# Editing a minibinder against a TonB C-terminal domain-containing protein

The target is a bacterial TonB C-terminal domain-containing protein.

Target sequence: MREHFTYIRDRIMNNISYPQTARKMGWSGKVTISFVICENGDAEDIKIIQSSGFGILDRSAVETVKKVLPFPEPPLRAEIVIPVVYRLN

Starting minibinder: QSYVKFEGGPEIERLWRLTDELYREGKKKAFLAAAKALNEILRAEIQGKEPFTVEEVERYVREQQ

Structure prediction before any mutation:
Amino acid sequence: MREHFTYIRDRIMNNISYPQTARKMGWSGKVTISFVICENGDAEDIKIIQSSGFGILDRSAVETVKKVLPFPEPPLRAEIVIPVVYRLN
Amino acid sequence: QSYVKFEGGPEIERLWRLTDELYREGKKKAFLAAAKALNEILRAEIQGKEPFTVEEVERYVREQQ
């Protein structure tokens, strides 16, 4: 019965990692992705609406969404926008 | 030290939690309104536009209950 809107974000964020090559090269940035979560747990229209400027970071975010599919208890069909920051400090 | 994190301040996080709460309470119309408004705020920030404030969205969503 638990709502899974926040869980969708958390599931993605718990499975995302800094690509090793990007970390070694000192590449950082923000990727904003969007997708439509469907009531069957799949995601449609996965796209990058703001690129980090580095394809490896952009691909990391998109591939993580695909890796965690299907979501086990999706909410109603809705678009989800997730801004992700890859940071080196 | 490197990390990957969700880019959202406390107000965005609060709106995510409100959206989640509305779904758990069975308030589907309010949930859909909150989810849409959250997306519009995040998209407006990308475009450099002035978005709705989180406070305005919270008020609007509560009125949909």

Every structure and outcome here comes from a computational prediction, and no binding has been measured.

## Gln1Asn and Ala35Pro

The first mutant puts asparagine in place of the binder's Gln1, whose backbone hydrogen bonds to target Asn89, and proline in place of Ala35, which rests against target Phe5.

It ranks far worse than the starting design, which remains the baseline. No reliable bound arrangement emerges. Proline lacks the backbone hydrogen that a helix relies on and may distort the binder's second helix, although the asparagine could also contribute.

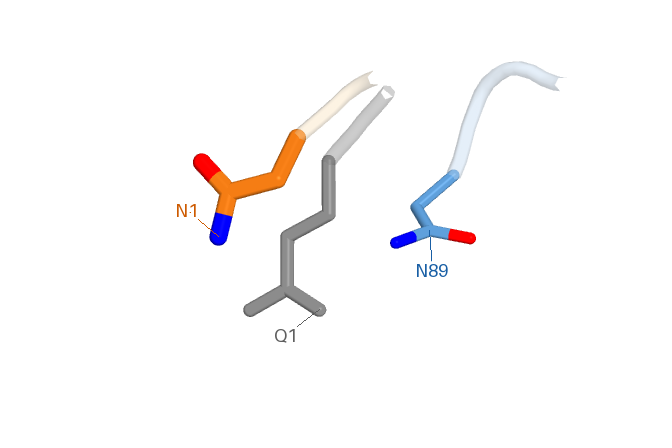
Asparagine in place of Gln1 beside target Asn89, with the old side chain gray, the new one orange and the target blue. The close-ups each come from a single predicted structure, whose polar contacts are dashed; the text counts only contacts that most of the models share.

## Arg43Lys and Ile46Gly

In the second helix, lysine goes in place of Arg43 and glycine in place of Ile46. The arginine forms a salt bridge with target Glu79 and touches Ile49, while the isoleucine lies against target Thr32, Ile49 and Gln50.

Predicted affinity is lower. Lys43 preserves the salt bridge, but Gly46 offers only a backbone hydrogen bond to target Gln50. Lost packing and glycine's poor fit in helices are likely costs.

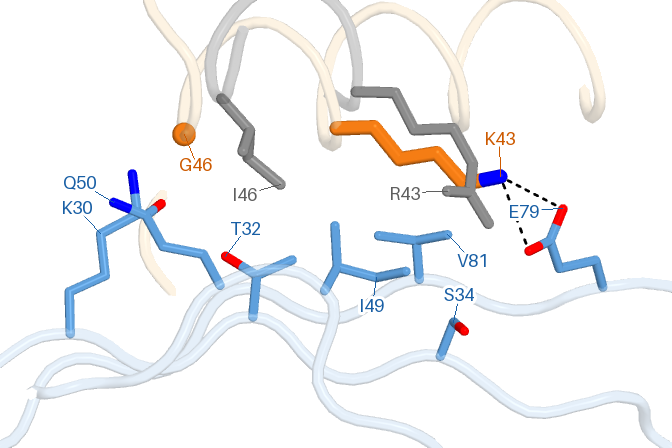
Lysine in place of Arg43 and glycine in place of Ile46, with target Thr32, Ile49, Gln50 and Glu79.

## Lys28Glu and Ala35Tyr

This mutant has glutamate in place of Lys28, which touches target Leu76, and tyrosine in place of Ala35, next to target Phe5.

It scores far below the baseline, and the binder cannot be placed with confidence. A rigid aromatic ring may be too much for the space that alanine occupies, but the edits are not tested separately.

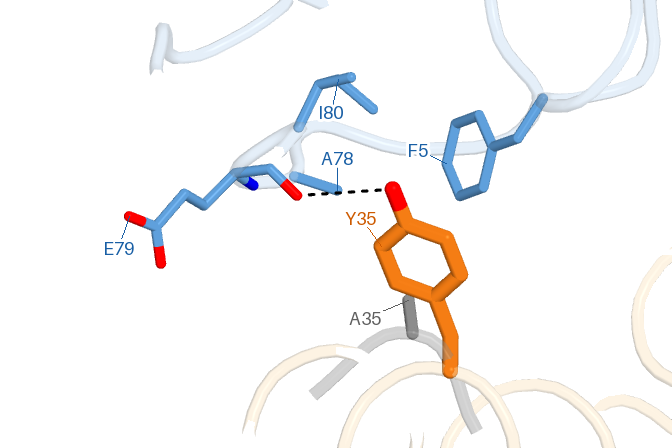
Tyrosine in place of Ala35, near target Phe5, Ala78, Glu79 and Ile80.

## Phe6Tyr

Tyrosine in place of Phe6 adds a hydroxyl to a ring on the binder's strand, nestled among target Arg9, Met13, Ile82 and Pro83.

Computed binding goes up, and this mutant becomes the baseline. Tyr6 has the same neighbors, so the contacts do not explain the gain. A ring with a polar tip may suit a site that mixes nonpolar side chains with an arginine.

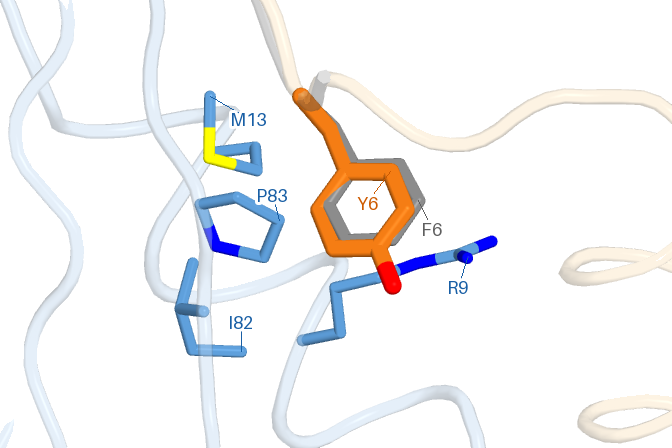
Tyrosine in place of Phe6, among target Arg9, Met13, Ile82 and Pro83.

## Arg24Gln and Phe31His

Here glutamine stands in place of Arg24, which has no consistent partner on the target, and histidine in place of Phe31, which leans on target Phe5 and Leu76.

The pair is predicted to be harmful. Gln24 gains a hydrogen bond to the backbone of target Arg2, and His31 keeps the old ring's neighbors. Histidine is smaller and more polar, so it may cover this greasy patch less well.

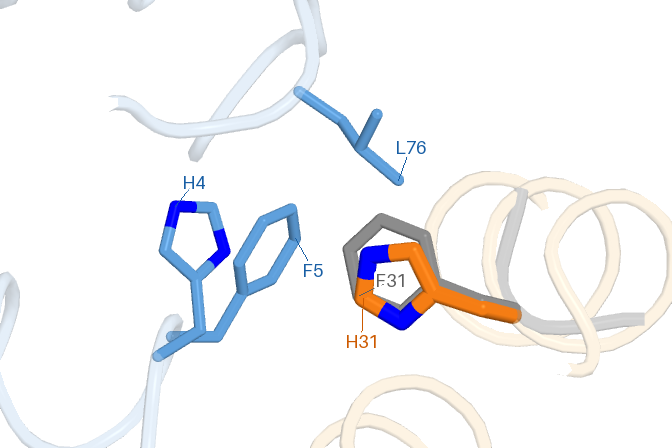
Histidine in place of Phe31, with target His4, Phe5 and Leu76.

## Tyr23Lys

On the first helix, lysine goes in place of Tyr23, whose ring sits against target His4 and Pro75.

Computed binding drops sharply, leaving no dependable model of the complex. As the only edit, the lysine accounts for the result. A flexible, charged chain is probably a poor substitute for a flat surface that can lie against histidine and proline rings.

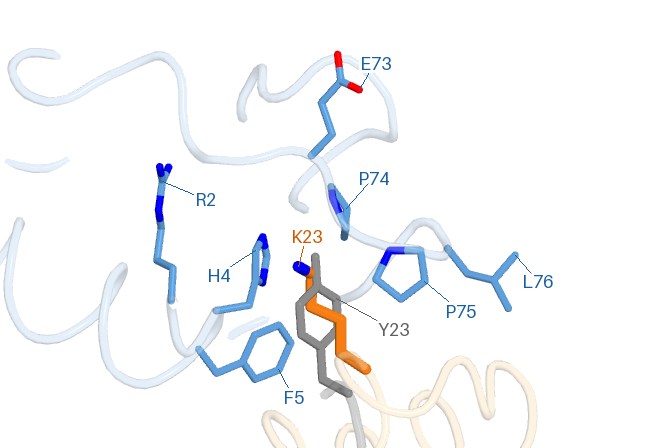
Lysine in place of Tyr23, near target Arg2, His4, Phe5 and Pro75.

## Phe31Tyr and Ile46Val

Tyrosine in place of Phe31 alters the ring beside target Phe5 and Leu76. Valine in place of Ile46 shortens the side chain on target Thr32, Ile49 and Gln50.

The mutant ranks far worse. Tyr31 trades target Leu76 for Pro75, as does the binder's Lys28, and Val46 no longer reaches target Ile49. The hydroxyl may push the second helix out of position, though lost packing at position 46 could matter too.

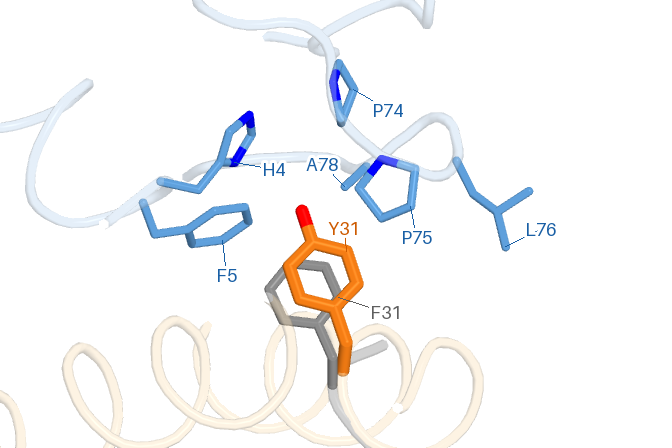
Tyrosine in place of Phe31, with target Phe5, Pro75 and Leu76.

## Glu13Asn and Asn39Gly

Asparagine goes in place of Glu13, the salt bridge partner of target Arg9. Glycine goes in place of Asn39, which touches target Val81 and hydrogen bonds to the backbone of Glu79.

Predicted affinity falls. Asn13 makes a hydrogen bond to target Arg9 without the charge pairing, and Gly39 only grazes target Val81. Either loss could explain the decline.

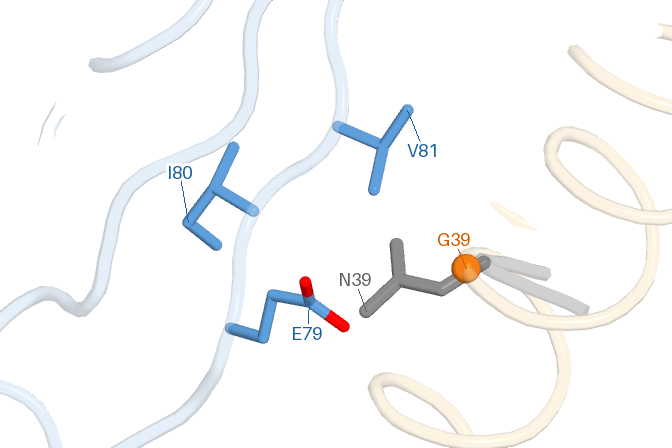
Glycine in place of Asn39, facing target Glu79, Ile80 and Val81.

## Tyr6Pro and Asp20Thr

This mutant puts proline in place of Tyr6, the ring among target Arg9, Met13, Ile82 and Pro83. It also has threonine in place of Asp20, which hydrogen bonds to target Phe5 and Thr6.

It scores below the baseline. Pro6 loses target Ile82 and Pro83, while Thr20 touches target Phe5 without the hydrogen bonds. The binder's Trp16 and Phe31 both leave that phenylalanine, suggesting a wider shift. Proline's poor fit in a strand may add to the cost.

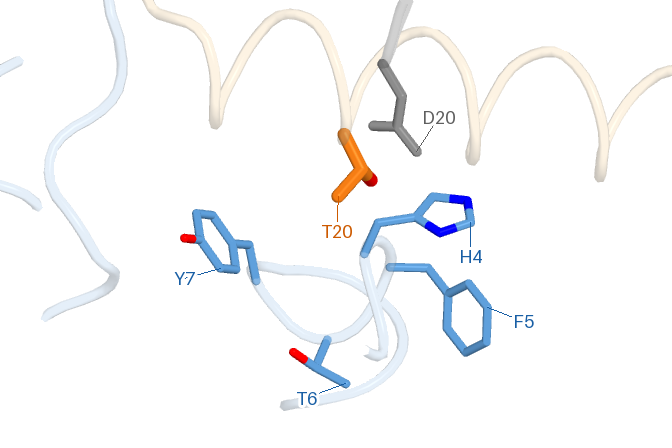
Threonine in place of Asp20, alongside target His4, Phe5, Thr6 and Tyr7.

## Gln1Phe and Val4Leu

Phenylalanine in place of Gln1 changes the residue paired with target Asn89. Leucine in place of Val4 enlarges a side chain surrounded by target Ile16, Ser17, Tyr18 and Tyr86.

Together they are predicted to be very harmful, with no trustworthy placement of the binder. Valine favors strands and may fit this hollow better than leucine. However, the earlier mutant that changes Gln1 also fares badly, so that position cannot be cleared.

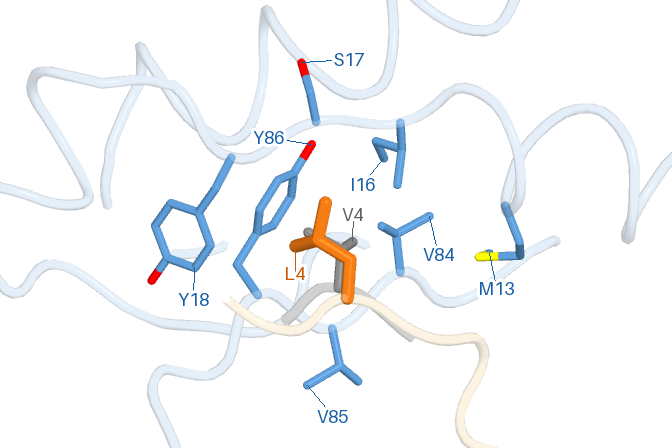
Leucine in place of Val4, among target Ile16, Ser17, Tyr18 and Tyr86.

## Lys28Gln

Glutamine in place of Lys28 removes a positive charge from the side chain touching target Leu76.

The edit is predicted to be harmless but brings no clear gain, so the baseline stays. Gln28 still touches the leucine, which suggests that this contact does not need lysine's charge.

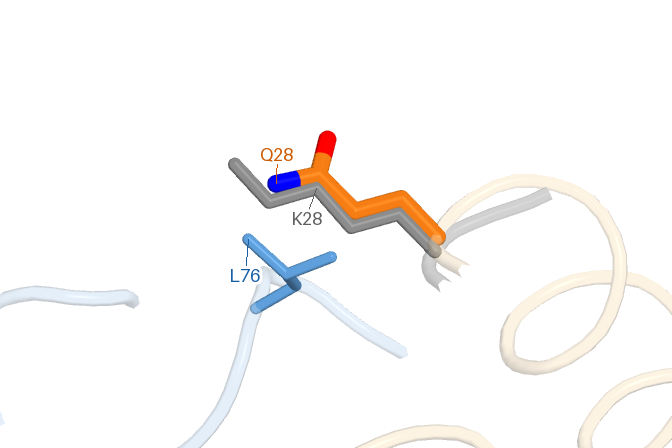
Glutamine in place of Lys28, next to target Leu76.

## Glu7Asp and Lys28Asp

Aspartate goes in place of both Glu7 and Lys28. The glutamate, in a loop, forms a salt bridge with target Lys30 and contacts Pro83 and Val85, while the lysine rests on target Leu76.

Predicted affinity is higher, and both edits join the baseline. Asp7 keeps the old contacts and adds target Val84. Asp28 stays on target Leu76 and gains a salt bridge with Arg2. That new charge pair is a plausible benefit, but neither edit is isolated. Acidity alone is no guarantee, given the earlier result for glutamate here alongside Tyr35.

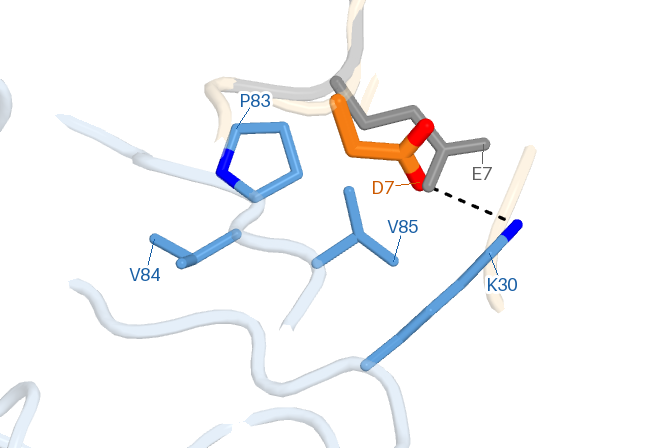
Aspartate in place of Glu7, with target Lys30, Pro83, Val84 and Val85.

## Asp7Arg and Ile46Thr

Arginine in place of Asp7 reverses the charge facing target Lys30. Threonine in place of Ile46 brings a hydroxyl to the patch of target Thr32, Ile49 and Gln50.

Computed binding is about unchanged, and neither edit is kept. Arg7 sits near a like charge but retains the backbone bond to target Pro83 and adds hydrogen bonds to Thr32 and Val84. Thr46 hydrogen bonds to target Thr32 and Gln50. These gains may offset the lost salt bridge and packing.

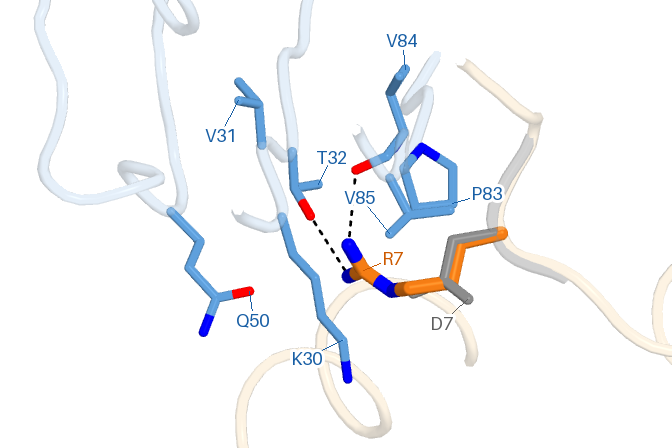
Arginine in place of Asp7, near target Lys30, Thr32, Pro83 and Val84.

## Lys5Arg and Ala35Leu

This mutant has arginine in place of Lys5, whose backbone pairs with target Val85, and leucine in place of Ala35, which in the current baseline makes no lasting contact with the target.

It ranks better and becomes the baseline. Arg5 keeps the same backbone pairing, while Leu35 reaches target Phe5. Leucine may fill a gap without proline's strain on the helix or tyrosine's bulk, although a contribution from the arginine cannot be excluded.

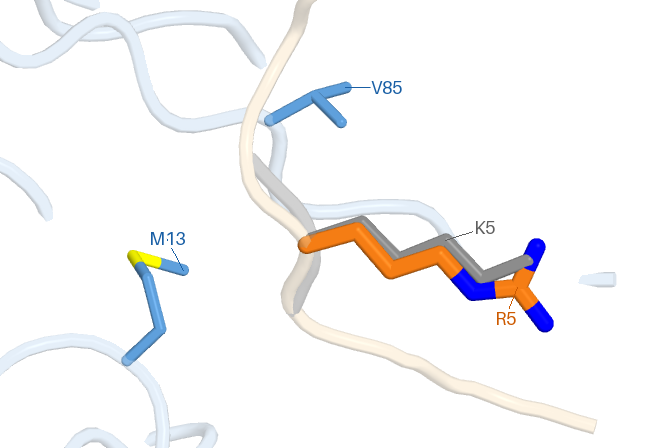
Arginine in place of Lys5, with target Met13 and Val85.

## Ser2Asp

Aspartate goes in place of Ser2, a strand residue touching target Tyr18, Arg23 and Leu88.

The mutant scores about level with the baseline and is set aside. Asp2 gains a salt bridge with target Arg23 and a hydrogen bond to the backbone of Asn89, but loses Tyr18. The changes may cancel, especially if water competes for the new polar partners.

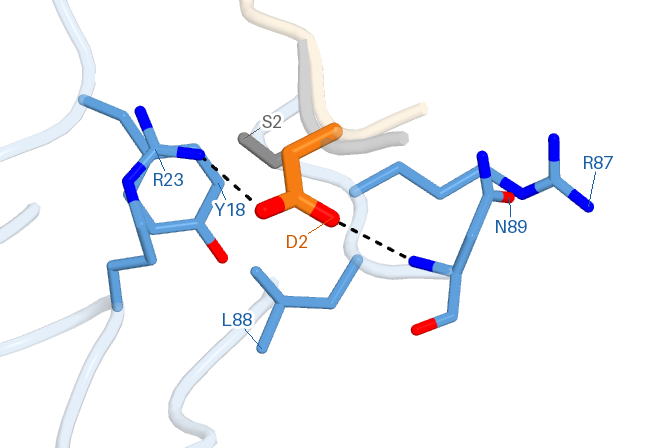
Aspartate in place of Ser2, near target Tyr18, Arg23, Leu88 and Asn89.

## Leu42Ile

Isoleucine in place of Leu42 moves the branch point of a side chain lying on target Val81 and Pro83.

Predicted affinity holds steady, and leucine stays. Ile42 touches the same residues, so this spot seems to accept either nonpolar shape.

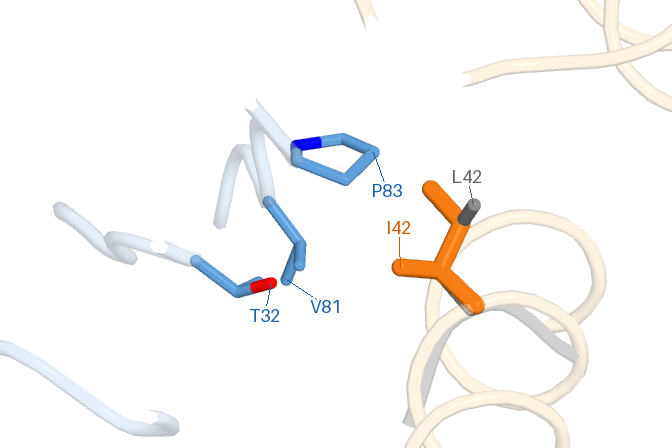
Isoleucine in place of Leu42, with target Thr32, Val81 and Pro83.

## Gln47Ala

Alanine in place of Gln47 trims a residue of the second helix that has no regular contact with the target.

The edit is predicted to be neutral and is not carried forward. Ala47 finds no partner either, consistent with a position outside the interface.

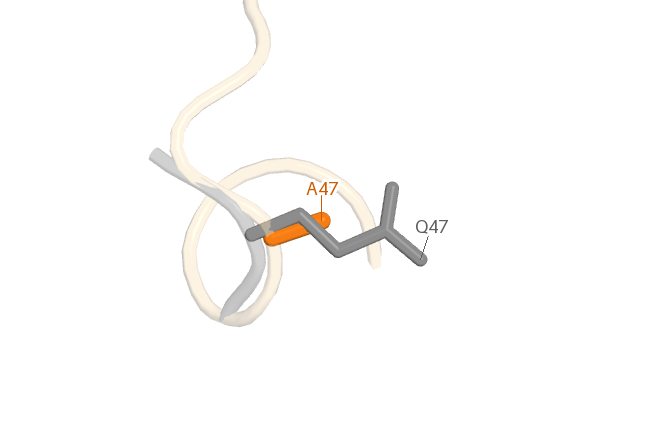
Alanine in place of Gln47, with no target residue near enough to show.

## Asn39Gln

Glutamine in place of Asn39 lengthens the side chain that touches target Val81 and hydrogen bonds to the backbone of Glu79.

Computed binding goes down. Gln39 moves its hydrogen bond to the backbone of target Val81 and lies against Glu79 and Ile80, while the binder's Phe31 slips from target Leu76 to Pro75. The extra length may nudge the helix out of its preferred position.

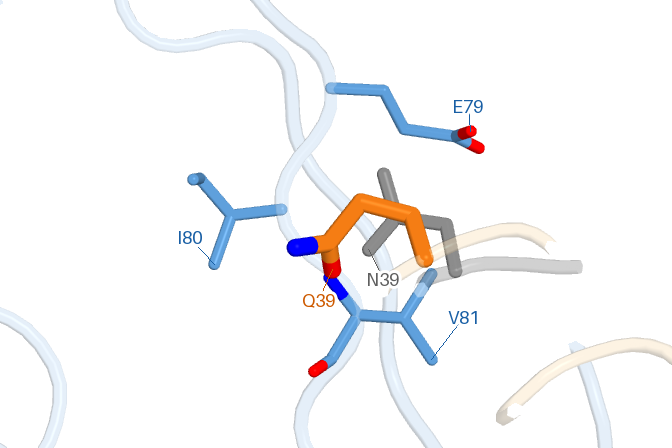
Glutamine in place of Asn39, beside target Glu79, Ile80 and Val81.

## The resulting design

The best design overall carries tyrosine in place of Phe6, aspartate in place of both Glu7 and Lys28, arginine in place of Lys5 and leucine in place of Ala35. It ranks far better than the start, and its interface is predicted with confidence.

Final sequence: QSYVRYDGGPEIERLWRLTDELYREGKDKAFLAALKALNEILRAEIQGKEPFTVEEVERYVREQQ

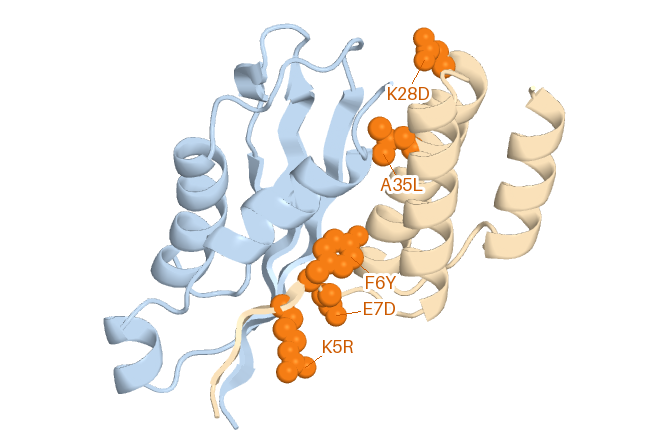
The whole final complex, with the target pale blue, the binder pale orange and the side chains that differ from the start as orange spheres.

## What this target wants from a binder

The predictions favor a binder strand that pairs its backbone with the target's stretch from Pro83 to Asn89. On that strand, the best design keeps a compact valine at position 4, and tyrosine outranks phenylalanine at position 6.

They also favor nonpolar cover for target Phe5, Pro75 and Leu76, supplied by the binder's Trp16, Tyr23, Phe31 and Leu35. The clearest evidence is for Tyr23. Farther along the second helix, asparagine suits position 39, either leucine or isoleucine serves at 42, and isoleucine at 46 reaches target Ile49.

Around this packing, the best design pairs binder Asp7, Glu13, Asp28 and Arg43 with target Lys30, Arg9, Arg2 and Glu79 respectively, and binder Asp20 hydrogen bonds to the target's backbone. An added salt bridge does not always raise predicted affinity, as binder Asp2 shows.

The predictions argue directly against lysine at binder position 23 and glutamine at 39. Less certainly, because these edits come in pairs, they disfavor proline at 6 or 35, glycine at 39 or 46, tyrosine at 35, leucine at 4 and a more polar ring at 31.